A tyrosine on a helix of the target, a DUF4325 domain-containing protein from Bacillota, lay at the centre of the binding site, surrounded by aromatic side chains from an 80-residue minibinder. All structures and binding effects here were predicted by a model, and experiments might show otherwise.

Target sequence: MNTVTLNIASLIGSPSALTREQGSIIYTQIIQNLNSGNKVILDFQDIESLITPFLNVSIGKLYETFNSSQLNTQLEIKNPPDGTNSKFQMVIANAKQYYFNKNAFTKAVEDVINNQ

Starting binder, the first parent sequence: MTKVEQILQKMYRELYEAVKKMKAEGKSEDEIFDAGFGIWEKAAPELAKELRDEDPEKLMEVSFDIYLENLDQALKEVDQ

Folding the sequences together gives this model.
Amino acid sequence: MNTVTLNIASLIGSPSALTREQGSIIYTQIIQNLNSGNKVILDFQDIESLITPFLNVSIGKLYETFNSSQLNTQLEIKNPPDGTNSKFQMVIANAKQYYFNKNAFTKAVEDVINNQ
Amino acid sequence: MTKVEQILQKMYRELYEAVKKMKAEGKSEDEIFDAGFGIWEKAAPELAKELRDEDPEKLMEVSFDIYLENLDQALKEVDQ
């Protein structure tokens, strides 16, 4: 298992991680490496601003396809900006519930459609 | 004020009051996050009824982003 470090500021070309589009850049890199069997370190060195739309896409969306056990083993956060630890925890906790419920919601909608 | 705006304002007020109450009770962050998620779960179907032509999945994504920003803001405001 190789370890790959992704410098966020370098990959998005900005010290400000604000948008879903920026989050998609990071998400794509993460899934490519996880699917290759690599460990991924997200290095937030030089990130000055960090808000939830970016985190929901870059990290939260991973819980749609990867389980917590795999992510706990293969994904690591390094150098989080000061004062943001609770924001990461909030995003991760809510993403686990969102994607668990989204699957149930999607199935319920499909069942309604299929019975019409 | 539109019906959508009314639903979103109600959601924020409920988040703020829940965070305030639960912090005063010494609840953990995980307990607060669970309560917040429940508040969003109740608001999302109401939004879906008002936003008729929206893709339900896209509506869920957008409202979830709004909810998380609101929860983050409530956590900051209660600490002040």

## Candidate 1: F33M

F33M, in binder helix 2, gave a large predicted loss. Phe33 had rested against target Gln89, Met90 and Ala93, whereas methionine reached only Met90. The flexible chain probably covered this patch less well than the ring.

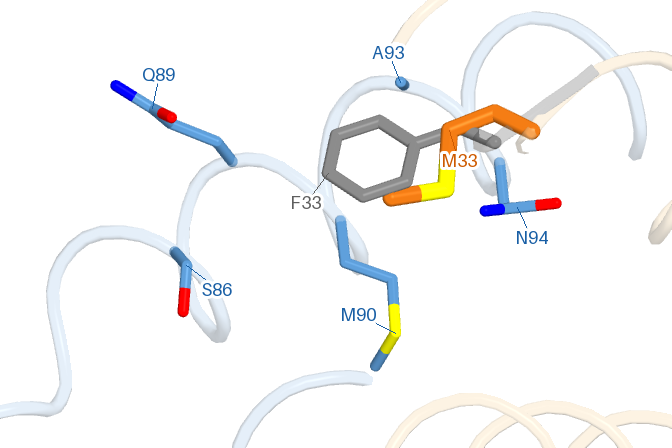
F33M, with the old side chain gray, the new one orange, and target residues, including Gln89, Met90 and Ala93, blue. These views use one predicted model apiece and draw its polar contacts as dashes; a bond that most other predictions lack is treated as absent in the text.

## Candidate 2: Y67Q/L68H

With Y67Q/L68H in helix 3, the modelled interface deteriorated sharply. Tyr67 had hydrogen-bonded to target Asn94, and Leu68 had fitted against Thr52, Met90 and Asn94. The candidate could not be placed reliably. More polar side chains may have disrupted this packing, though neither edit was tested alone.

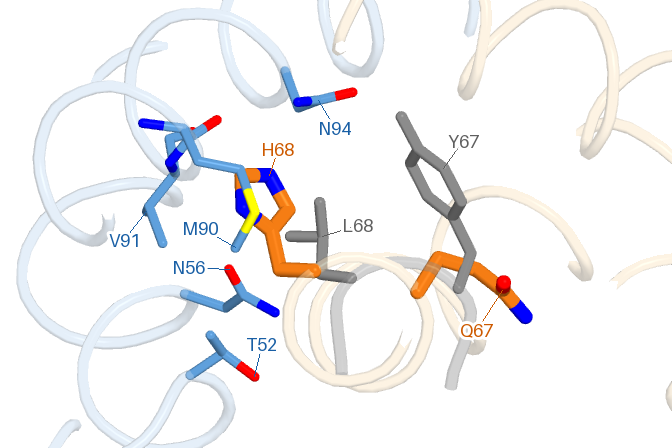
Y67Q/L68H overlaid on the parent's pose, near target Thr52, Met90 and Asn94.

## Candidate 3: E29S/E69V

E29S/E69V brought a large predicted loss and left the binding position uncertain. Glu29 in helix 2 had only grazed target Ser86 and Gln89, while Glu69 in helix 3 had hydrogen-bonded to Thr52. Valine's side chain cannot form such bonds, which may have contributed.

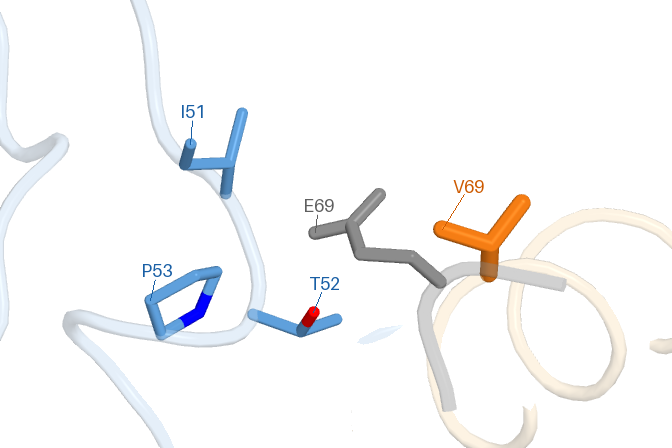
E69V overlaid on the parent's pose, beside target Ile51, Thr52 and Pro53.

## Candidate 4: F64L

The modelled interface deteriorated greatly with F64L, and no dependable arrangement emerged. Phe64 in helix 3 had lain against target Asn94 and the central Tyr98. Leucine is also hydrophobic, so the ring's size or flatness likely mattered.

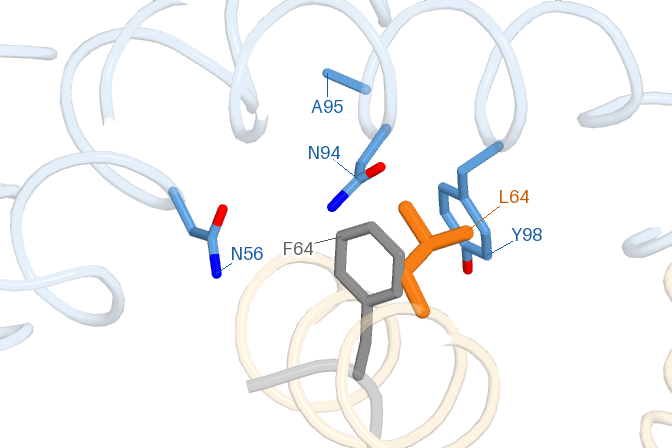
F64L near target Asn56, Asn94 and Tyr98.

## Candidate 5: F33N/E69A

A large predicted loss followed F33N/E69A. The edits removed both the ring over target Met90 and the carboxylate bonded to Thr52. With the resulting complex uncertain, their effects could not be separated.

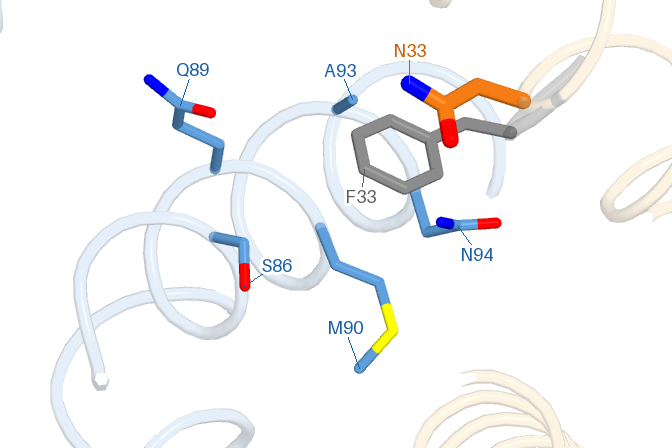
F33N overlaid on the parent's pose, near target Met90, Ala93 and Asn94.

## Candidate 6: F33N/E54M

F33N/E54M also produced a large predicted loss, without a reliable placement. Binder Glu54, in a loop, had made no lasting target contact. Losing the Phe33 ring was the more visible change, but an indirect effect of the loop edit remained possible.

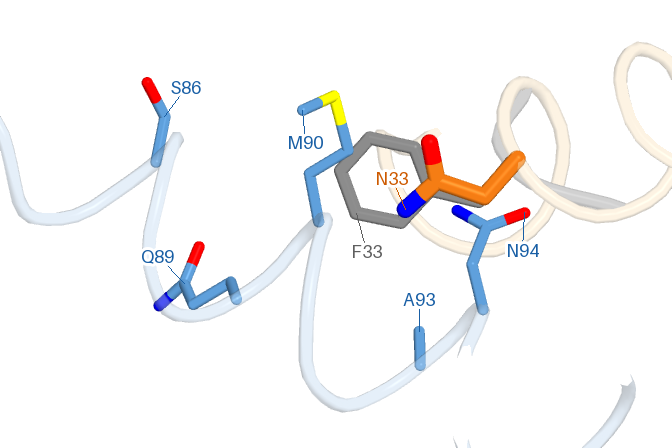
F33N superimposed on the parent's pose, beside target Gln89, Met90 and Ala93.

## Candidate 7: E29Y

With E29Y, the modelled interface deteriorated severely. Glu29 had merely brushed target Ser86 and Gln89, yet the binder no longer settled into a clear position. Those slight contacts did not explain the result.

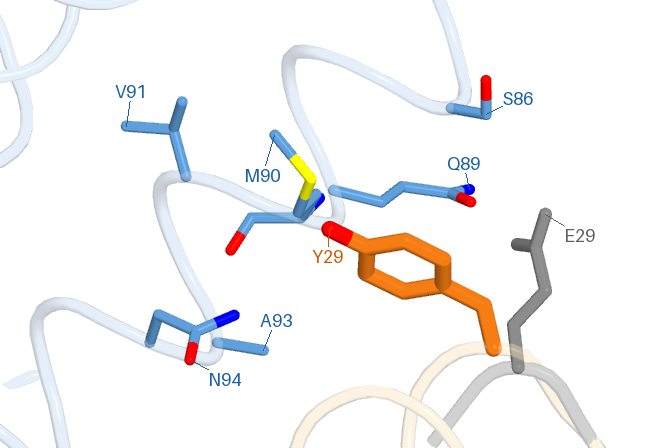
E29Y overlaid on the parent's pose, near target Ser86, Gln89 and Met90.

## Candidate 8: F37L/W40M

F37L/W40M in helix 2 caused a large predicted loss. Both rings had pressed against target Tyr98, and Phe37 also against Gln97. The new contacts were uncertain, but two smaller, nonaromatic side chains probably enclosed the tyrosine poorly.

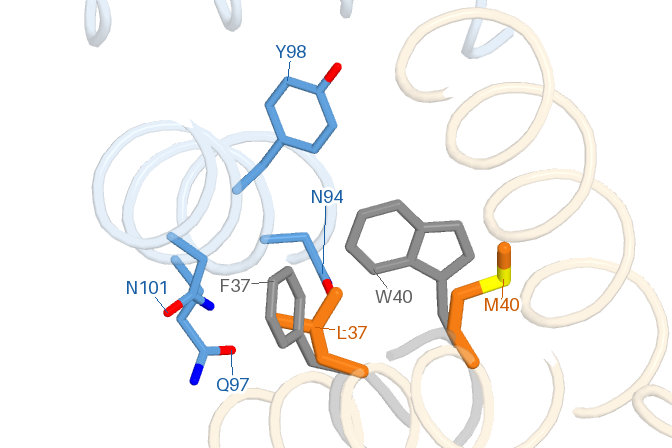
F37L/W40M overlaid on the parent's pose, beside target Gln97 and Tyr98.

## Candidate 9: E61M/F64Q

For E61M/F64Q, the predicted loss was again large, and the binder's placement was unresolved. Methionine lacked the charge for Glu61's salt bridge to target Arg20, while glutamine replaced the ring against Asn94 and Tyr98. Either change could have been costly.

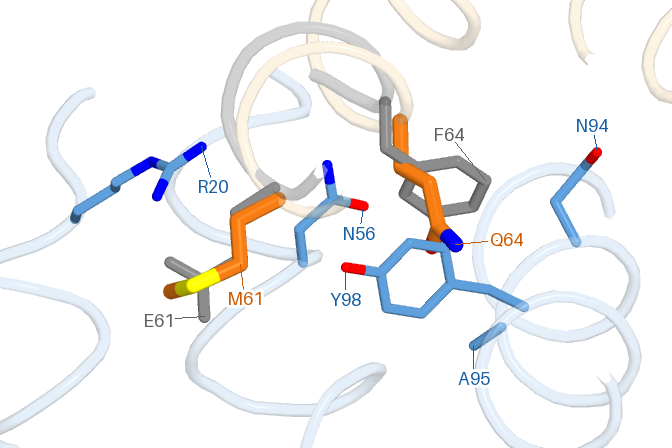
E61M/F64Q overlaid on the parent's pose, near target Arg20, Asn94 and Tyr98.

## Candidate 10: E41N

E41N in helix 2 made the modelled interface deteriorate sharply, leaving no trustworthy complex. Glu41 had no consistent target contact in this parent sequence, so the contacts offered no explanation. Asparagine's low helix propensity was one possibility.

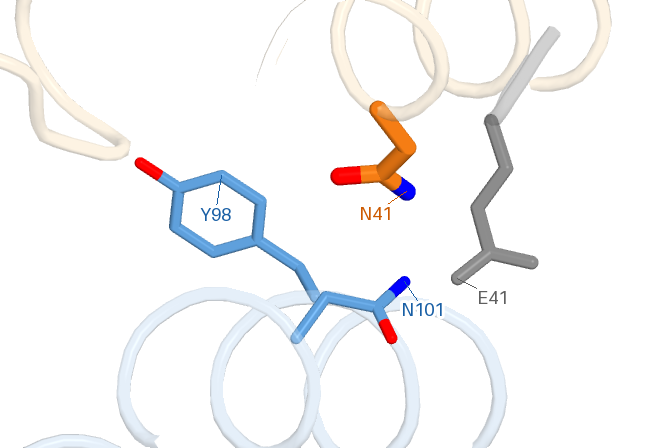
E41N near target Tyr98 and Asn101.

## Candidate 11: F33N/D34Q

With F33N/D34Q, the modelled interface improved, and this candidate became the parent sequence. Asn33 still lay against target Met90 and Ala93, gave up Gln89, and added a hydrogen bond to Asn94. Binder Asp34 had hydrogen-bonded to target Gln97, which Gln34 only skimmed.

The new bond may have helped, but F33N had fared badly in two other pairings and D34Q was never tried alone. The predicted gain therefore belonged to the pair.

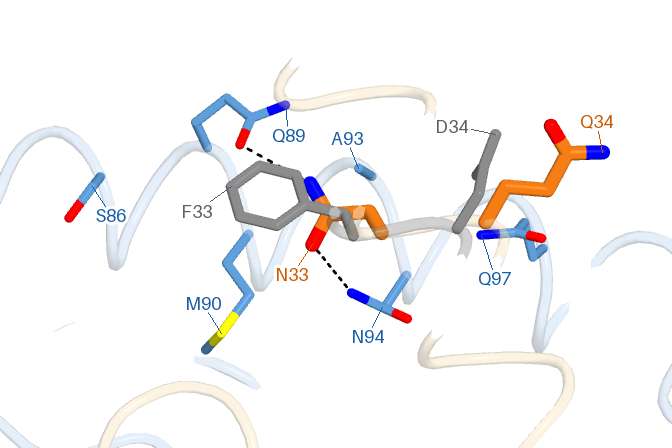
F33N/D34Q beside target Met90, Ala93, Asn94 and Gln97.

## Candidate 12: F64W

F64W gave a large predicted loss against the new parent sequence. Tryptophan still met target Asn94 and Tyr98. Elsewhere, binder Phe37 gained contact with target Phe105 as Ala44 lost it, and binder Lys49 reached Gln116. These shifts did not clearly explain the loss, but together with F64L the outcome suggested a space sized for phenylalanine.

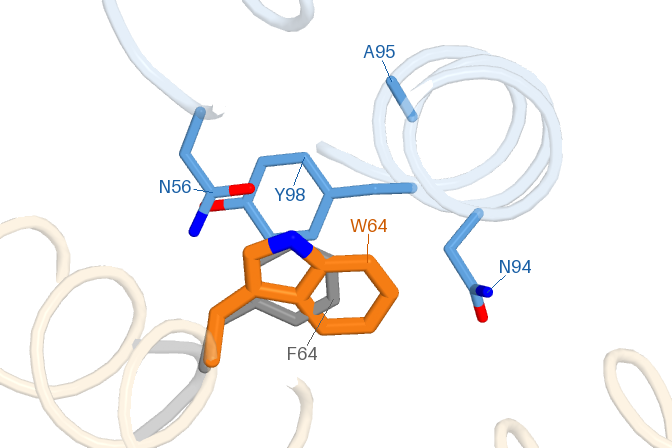
F64W near target Asn94, Ala95 and Tyr98.

## Candidate 13: F37N/A48I

The modelled interface deteriorated greatly with F37N/A48I, both in helix 2, and the binding position became unclear. Phe37 had covered target Gln97 and Tyr98, and Ala48 had touched Ile113. Losing the ring, crowding the alanine's site, or both could have been responsible.

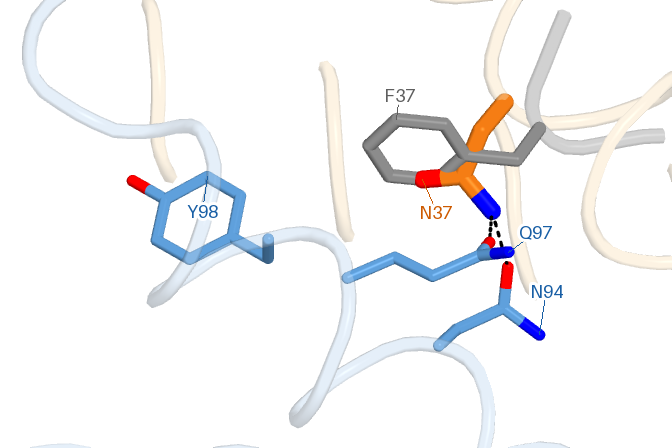
F37N beside target Asn94, Gln97 and Tyr98.

## Candidate 14: E41V

E41V yielded a predicted gain and was carried forward. In the parent sequence Glu41 now leaned on target Phe105, and valine kept that contact. A nonpolar side chain plausibly suited the ring better than a charged one.

Binder Phe37, Arg52 and Phe64 gained contacts with target Phe105, Ile113 and Ala95, respectively. In exchange, binder Ala44 left Phe105, Leu68 left Met90, and Glu69 lost its bond to the Thr52 backbone.

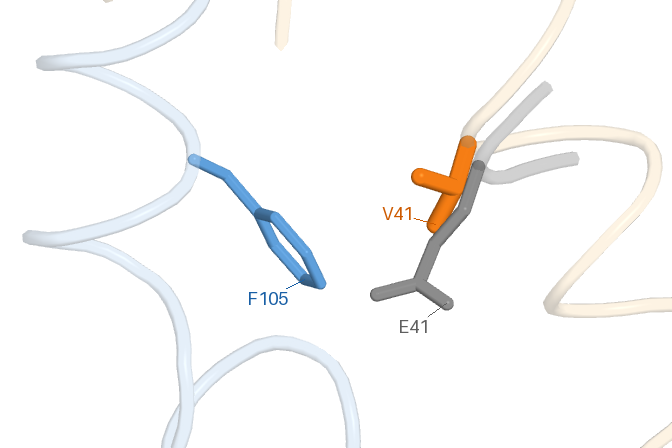
E41V beside target Phe105.

## Candidate 15: P45L

P45L improved the modelled interface and joined the parent sequence. Pro45 in helix 2 had scarcely reached target Val112, whereas leucine nestled against Ala108 and Val109. Binder Pro56 and Asp72 added packing against Val109 and Lys87, respectively, while Phe64 left Ala95. Leucine likely covered this hydrophobic patch better, and removing proline may also have steadied the helix.

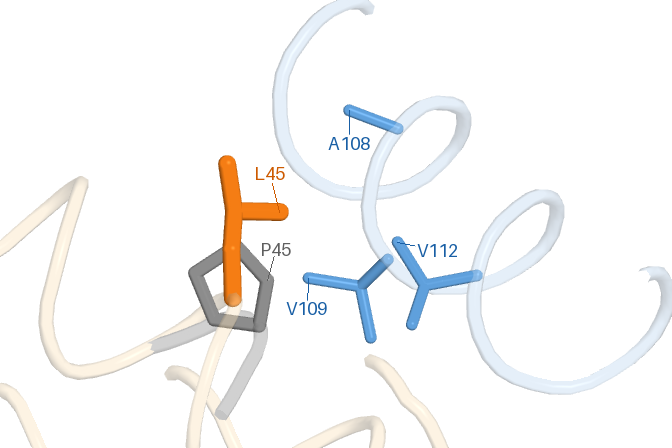
P45L near target Ala108, Val109 and Val112.

## Candidate 16: Y16A/N33Y

Y16A/N33Y resulted in a predicted loss. Tyr33 retained packing against target Met90 and Ala93 but lacked the hydrogen bond to Asn94, and binder Asp72 lost its packing against Lys87. The missing bond was a plausible cause. Position 16 in helix 1 made no stable target contact before or after, though alanine could have affected the binder's fold.

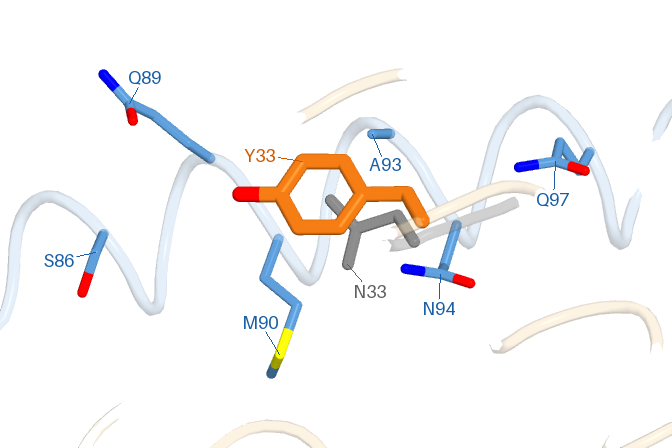
N33Y beside target Met90, Ala93 and Asn94.

## Candidate 17: A48I/D65W

With A48I/D65W, the modelled interface deteriorated sharply. Asp65 in helix 3 had formed a salt bridge with target Arg20 and a hydrogen bond with Asn56; tryptophan merely lay against both. Binder position 48 switched from target Val112 to Val109, Leu45 lost its hydrophobic contacts, and Pro56 left Glu110. New hydrogen bonds from binder Glu29 to Ser86 and Asp30 to Gln89 apparently did not compensate. Neither edit could be singled out.

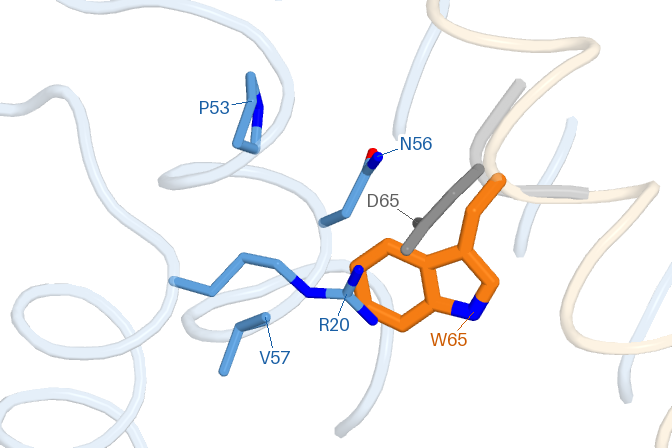
D65W near target Arg20, Pro53 and Asn56.

## The resulting binder

Candidate 15, carrying F33N/D34Q/E41V/P45L, ranked best overall, with a large predicted gain over the start.

Final sequence: MTKVEQILQKMYRELYEAVKKMKAEGKSEDEINQAGFGIWVKAALELAKELRDEDPEKLMEVSFDIYLENLDQALKEVDQ

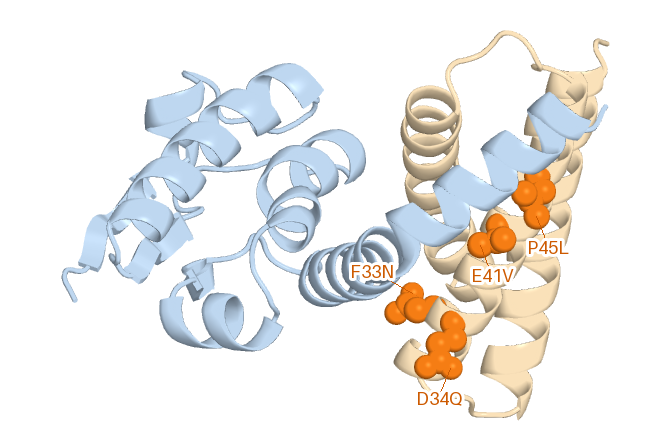
The final complex, with the target pale blue, the binder pale orange, and side chains that differ from the start as orange spheres.

## What the predictions favored

The predictions favored aromatic binder residues around target Tyr98: Phe37, Trp40 and especially Phe64, where both smaller and larger replacements fared badly. Nonpolar Val41 and Leu45 covered target Phe105, Ala108 and Val109, supported by binder Met60 and the small Ala48. Target Asn94 was met by hydrogen bonds from Tyr67 and Asn33, the latter favored only alongside Gln34, with Leu68 packed nearby.

Acidic binder residues complemented the target's positive charges: Glu61 and Asp65 at Arg20, Glu57 at Lys102, and Asp72 at Lys87. The predictions disfavored methionine at binder position 33, asparagine at 41 and tyrosine at 29. On evidence from paired edits only, they also disfavored losing the rings at 37, 40 or 67, enlarging Ala48, and removing the acids at 61, 65 or 69.